Q: What chemical problem does this site pose?

A: The target is a secretion system C-terminal sorting domain-containing protein from Winogradskyella psychrotolerans, possibly just one domain of it. The site mixes greasy, polar and charged side chains across strands and loops, so a binder must cover hydrocarbon without stranding polar groups that give up water. All structures and outcomes here come from computation, not from experiment.

Q: The target sequence is: MNIYPNPVSDNLFISKPNSEVLDVVLYDIYGNSVLQQKTIGESVDVSILTEGIYFIEISSENGRRIQKIIKA

The starting nanobody is: QVQLVESGGGLVQAGGSLRLSCAVSGRTSSIYVVGWFRQAPGKEREFVAGILWSSGGWYVADSAKGRFTISRDNAKNSVYLQMDSLKPEDTALYYCAAKRRSRGYSSRGAEEYHYWGQGTQVTVSS

A model of the two together, with the target as the first chain:
């Protein structure tokens, strides 16, 4: 699973080998959730977020991954 | 032009639930975000929750987290605010609002929203 681009301005793309349902949550540096989305490999529109550092959590029935994202 | 019509407000006891609806019509292709705001007597309009029109990504104010859920029905061009565990402090006039795509500094500021409904009253008694 790959998440790009980073830094991101408008859309994050999630590249994965299957079409499982993903629960996506972005957190600010204080741990507050600032955006949530359920998707099957669609992009995540982050254009509403202010510039800064965020953490994206991607969860499915097969596991969970957290990655730092820089919003430009 | 975009038109927004709220419904579902009313009187409810503390701990109860209400579901607000916002029917969206007009040039809906220009809509980027639909949000719910509320205004209690003597207070400024306050952001409650927002949903991205095309992707369905959502975000909620801290005061609403865990209690309110925003959703969209694409077939009906409608946005819903499910309000659970209501408190007297939630008493307010609730507005549906929509904004066009912009590079503004905030998706939560009322001044960023271009289209507004007339509001629906929610009253929570103790």
């Amino acid at each position: 699973m790959n998440i790009y681009p980073n830094p991101v301005s408008d859309n994050l793309f999630i590249s994965k080998p299957n079409s499982e349902v993903l629960d996506v949550v972005l957190y600010d540096i204080y741990g507050n959730s600032v955006l949530q989305q359920k998707t099957i490999g669609e992009s995540v529109d982050v254009s509403i977020l202010t510039e800064g550092i965020y953490f994206i959590e991607i969860s499915s029935e097969n596991g969970r991954r957290i990655q730092k994202i820089i919003k430009a | 032009q975009v038109q927004l019509v709220e419904s579902g407000g009313g009187l409810v006891q503390a701990g109860g639930s209400l579901r607000l609806s916002c029917a969206v019509s007009g040039r809906t292709s220009s809509i980027y975000v639909v949000g719910w705001f509320r205004q209690a007597p003597g207070k400024e309009r306050e952001f409650v929750a927002g949903i991205l029109w095309s992707s369905g990504g959502w975000y909620v104010a801290d005061s609403a987290k865990g209690r309110f859920t925003i959703s969209r029905d694409n077939a009906k061009n409608s946005v819903y605010l499910q309000m659970d565990s209501l408190k007297p402090e939630d008493t307010a006039l609730y507005y549906c609002a929509a904004k066009r795509r912009s590079r503004g500094y905030s998706s939560r500021g009322a001044e960023e929203y271009h289209y507004w409904g007339q509001g629906t009253q929610v009253t929570v008694s103790s």

With both numbered sequentially, not by an antibody scheme, and the best design so far as the reference, is predicted binding impaired by replacing the binder's W58 with phenylalanine, W58F?

A: Yes, impaired. Neither the start nor this candidate docks convincingly, so no contacts explain the effect of this CDR2 replacement.

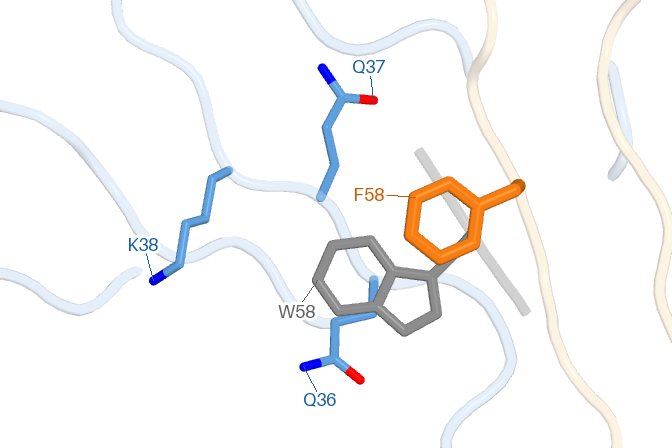
W58F near target Q36, Q37 and K38, with the old side chain gray, the new one orange and target residues blue. Throughout, dashed lines are the polar contacts of just the one model drawn; a bond that most other predictions lack is treated as absent in the text.

Q: Describe the change in predicted affinity resulting from Y59F.

A: Predicted affinity rises. A credible pose appears, with this CDR2 ring against target L35 and I48. Dropping the hydroxyl plausibly suits those greasy neighbors, which offer it no side-chain hydrogen bond. Y59F becomes the reference.

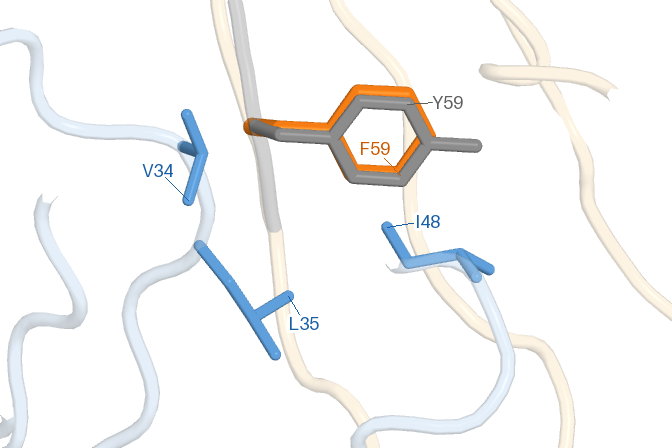
Y59F with target V34, L35 and I48.

Q: If you tried Y32V+S54F, what outcome for binding would you anticipate?

A: A steep predicted decline, with no reliable pose. In the reference, Y32 of CDR1 hydrogen-bonds to target S47 and the I48 backbone while resting against I48; S54 of CDR2 has no consistent partner. Valine lacks tyrosine's reach and hydroxyl, but either replacement could be responsible.

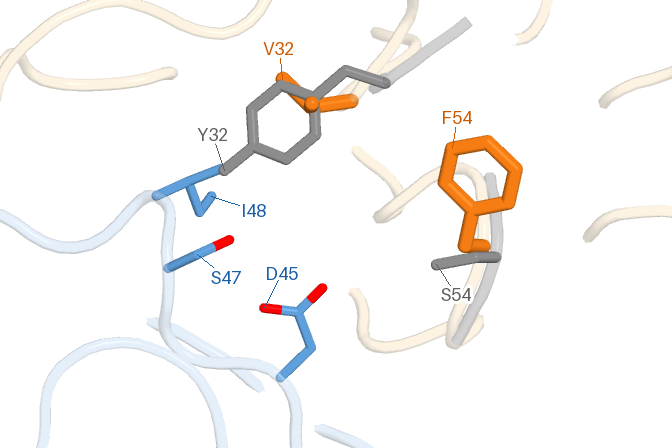
Y32V+S54F with target D45, S47 and I48.

Q: Does L52V impair predicted binding?

A: Yes, severely. L52 in CDR2 lies against target D45 and I48, and with valine the docking becomes uncertain. The shorter side chain may fail to fill that space.

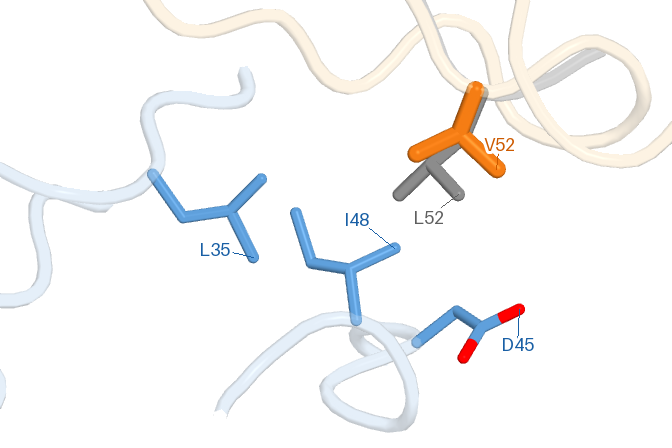
L52V with target L35, D45 and I48.

Q: How does predicted affinity change with R101F?

A: It falls sharply, and the model no longer settles on a pose. R101 in CDR3 forms a salt bridge with target D10. An uncharged ring cannot pair with a carboxylate, which may explain the loss.

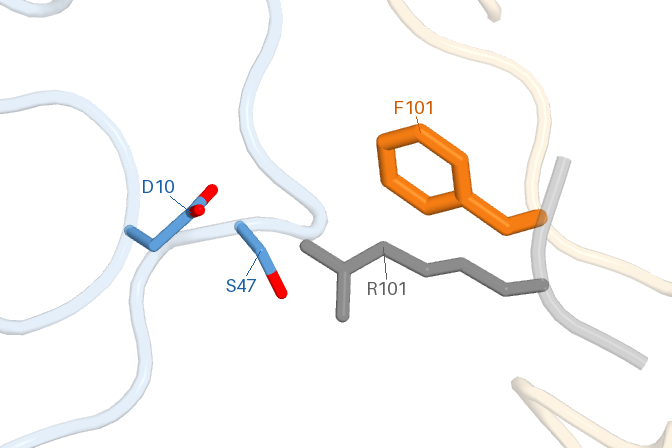
R101F with target D10 and S47.

Q: What would you anticipate from W58Q?

A: A large decline in predicted binding. In the reference, W58 packs against target Q36 and Q37, and its backbone hydrogen-bonds to that of Q36. Glutamine could make the same backbone bond, yet no dependable pose remains, suggesting that the broad ring matters.

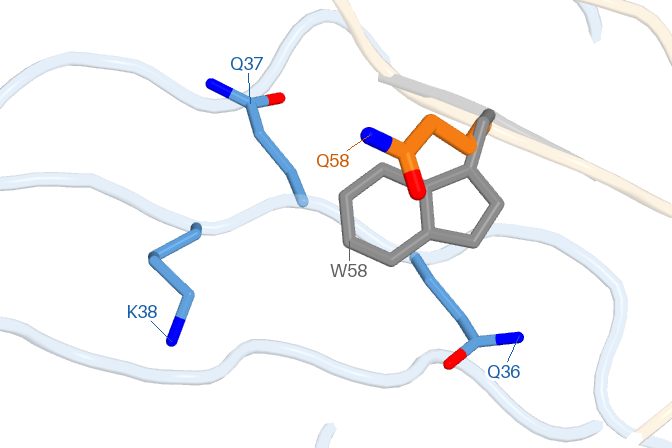
W58Q laid onto the reference pose, with target Q36, Q37 and K38.

Q: Is predicted binding impaired by W58R?

A: Yes, badly, again without a trustworthy pose. Arginine is long but flexible and charged, and probably cannot reproduce tryptophan's rigid face against the two target glutamines.

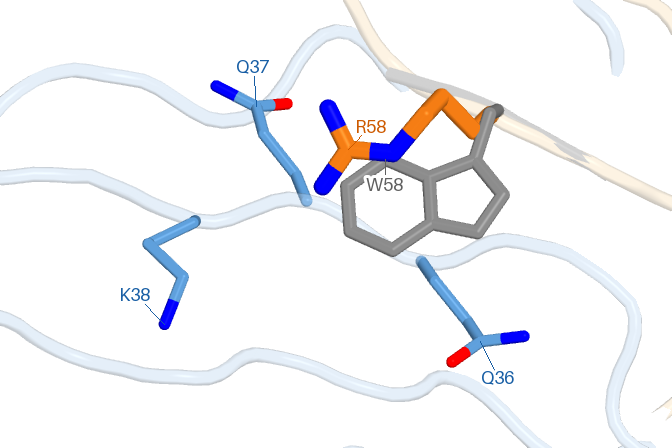
W58R laid onto the reference pose, with target Q36, Q37 and K38.

Q: Describe the effect of S54Y on predicted affinity.

A: It drops steeply, and the docking is unresolved. S54 has no regular target contact to lose, so contacts do not explain this. A bulky ring may disturb CDR2, which would also fit the earlier candidate carrying S54F.

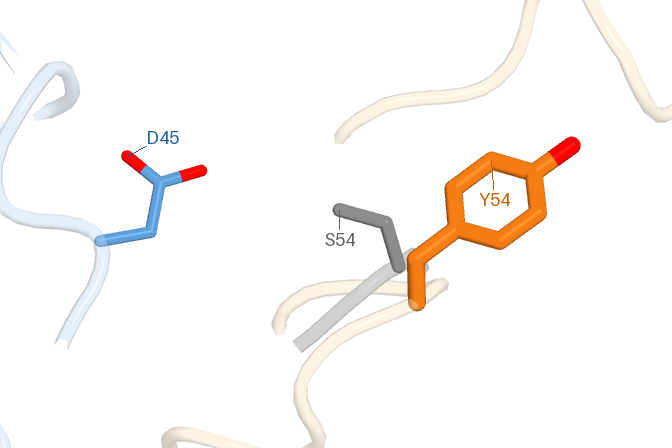
S54Y with target D45.

Q: If you tried G57L, what would you expect?

A: A major predicted decline, with no convincing pose. G57 in CDR2 only grazes target L35, Q36 and Q37. There may be no room for a side chain, or the loop may need glycine's backbone freedom.

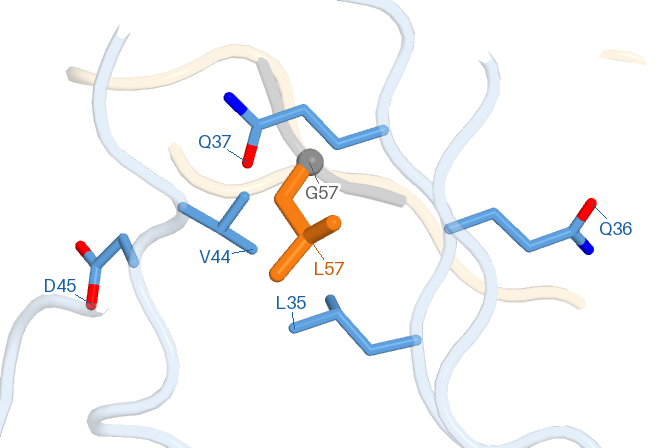
G57L laid onto the reference pose, with target L35, Q36, Q37, V44 and D45.

Q: Does predicted binding suffer with L52F?

A: Yes, greatly. Leucine's fit against target D45 and I48 gives way to uncertain docking. Since smaller valine and larger phenylalanine both fare poorly, shape seems to matter here beyond greasiness.

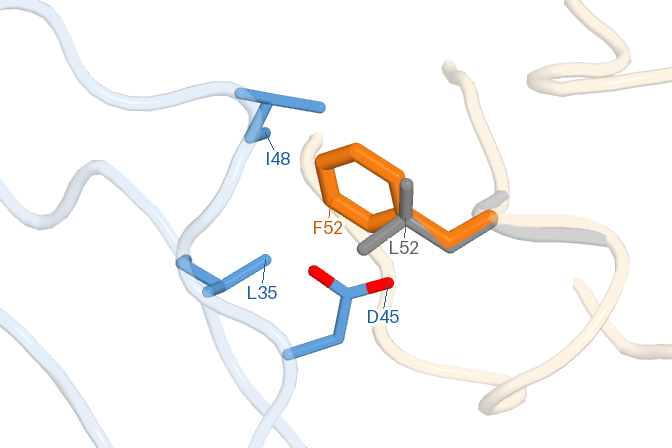
L52F laid onto the reference pose, with target L35, D45 and I48.

Q: What happens to predicted affinity with W58Y?

A: It falls, though less than with glutamine or arginine. Tyrosine keeps the backbone bond and packing with target Q36 and adds another hydrogen bond to it, but loses the packing against Q37. The extra bond apparently cannot make up for the smaller ring.

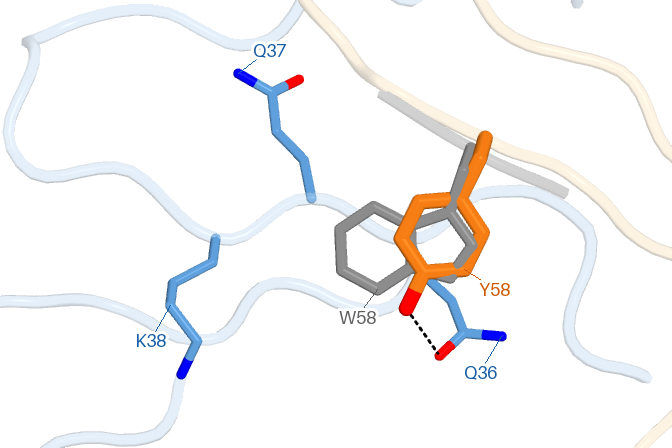
W58Y with target Q36, Q37 and K38.

Q: What outcome would you anticipate for W58F+R108S?

A: A large predicted decline, leaving no credible pose. The pair removes the tryptophan covering target Q36 and Q37 and a CDR3 arginine that brushes S33 and V34. W58F alone also lowers the prediction in the starting design, but each replacement's share here is unknown.

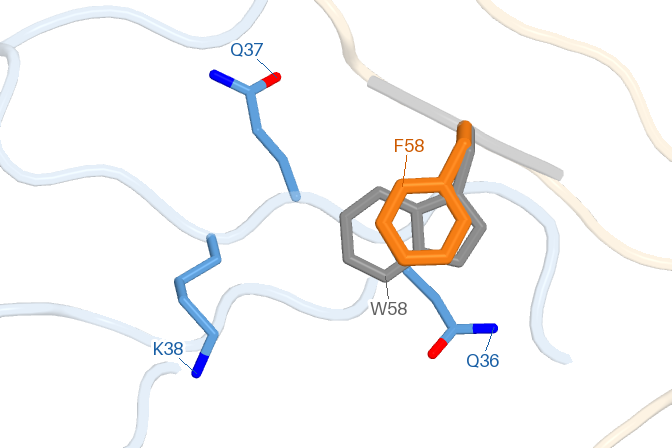
W58F with target Q36, Q37 and K38.

Q: Is predicted binding impaired by Y32L+Y105R?

A: Yes, impaired. L32 still meets target I48 but loses tyrosine's hydrogen bonds to S47 and the I48 backbone. In CDR3, Y105 skims I48, and R105 just skims S47, I48 and T50. Binder S107 gains packing against I48, while L52 loses it and R101 loses its bridge to D10. The missing hydrogen bonds are a plausible cause, though neither replacement is isolated.

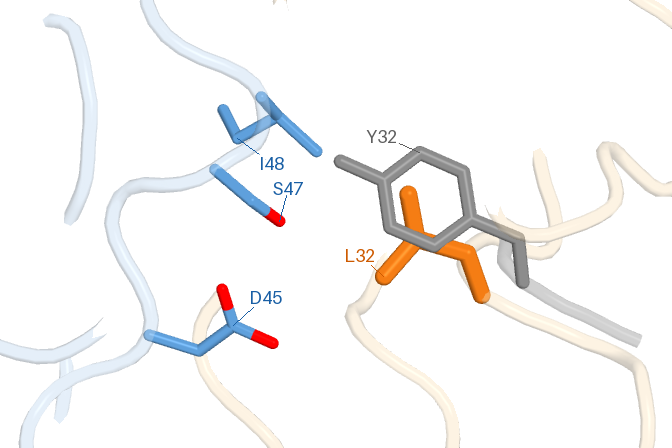
Y32L with target D45, S47 and I48.

Q: Describe the change in predicted affinity from S55H.

A: It falls a long way, and the pose becomes doubtful. S55 in CDR2 lightly touches target Q37 and D45, where an imidazole ring may be too bulky.

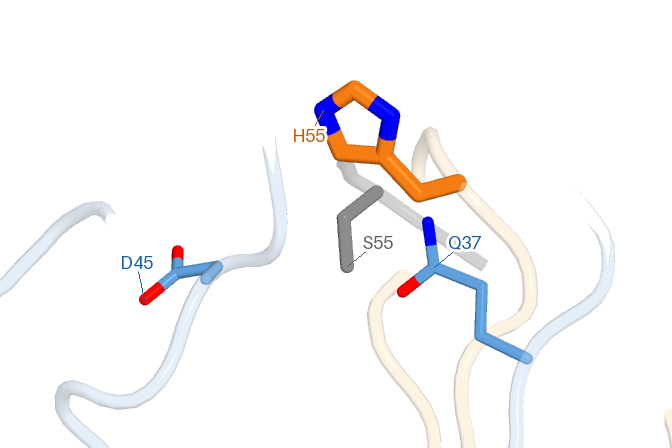
S55H with target Q37 and D45.

Q: If you tried S107F, what would you anticipate?

A: A large improvement in predicted binding. S107 in CDR3 hardly reaches target I48, whereas phenylalanine packs against both L35 and I48, probably shielding their hydrocarbon from water. Binder F59 gains contact with V34, and both it and L52 lose their packing against I48. This candidate, Y59F+S107F, becomes the reference.

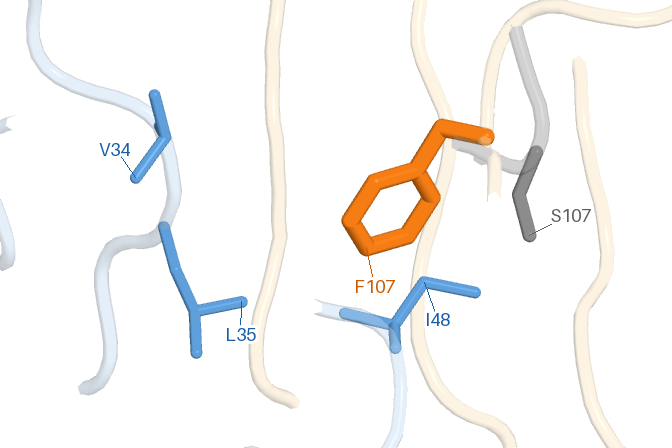
S107F with target V34, L35 and I48.

Q: Does S55T+Y105N impair predicted binding?

A: Not at all; it is enhanced, and both replacements are kept. Y105 packs against target I48 in this reference; N105 retains that contact and adds a hydrogen bond to the S47 backbone. T55 remains peripheral, brushing S43 as well as Q37 and D45. Binder Y32 gains packing and a hydrogen bond with D45, L52 regains I48, and R101 loses its bridge to D10. The added hydrogen bonds may help, but the credit cannot be divided between the replacements.

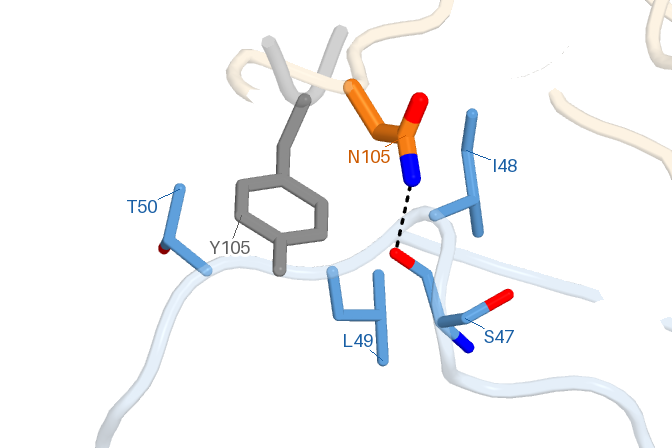
Y105N with target S47, I48, L49 and T50.

Q: Which design is best overall?

A: S55T+Y59F+Y105N+S107F, which has a confidently modelled interface and far better predicted binding than the start.

Its sequence is: QVQLVESGGGLVQAGGSLRLSCAVSGRTSSIYVVGWFRQAPGKEREFVAGILWSTGGWFVADSAKGRFTISRDNAKNSVYLQMDSLKPEDTALYYCAAKRRSRGNSFRGAEEYHYWGQGTQVTVSS

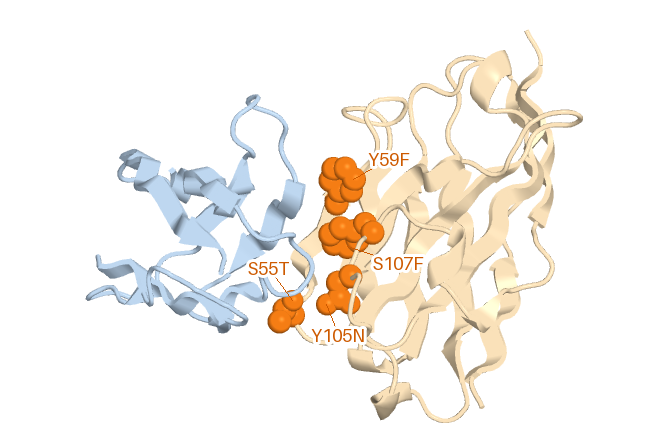
The final complex, target pale blue and binder pale orange, with side chains that differ from the start as orange spheres.

Q: What does this target want from a binder?

A: The predictions favor hydrophobic cover on its greasy patch: binder F107 on target L35 and I48, F59 on S33 and V34, and leucine at 52 against D45 and I48. Along the strand they favor tryptophan at 58, spanning Q36 and Q37 and bonded backbone to backbone with Q36.

Polar partners complete the modelled interface. Binder Y32 hydrogen-bonds to target D45, S47 and the I48 backbone, N105 to the S47 backbone, and framework K65 to S33. R101 now forms a salt bridge with D45 and a hydrogen bond with S47, so its charge appears useful even without D10.

The predictions disfavor resizing binder L52, replacing W58 or R101, and probably removing the Y32 hydroxyl. They also favor keeping 54, 55 and 57 small: added bulk pays where it meets the target's hydrocarbon patch, but not at these CDR2 positions.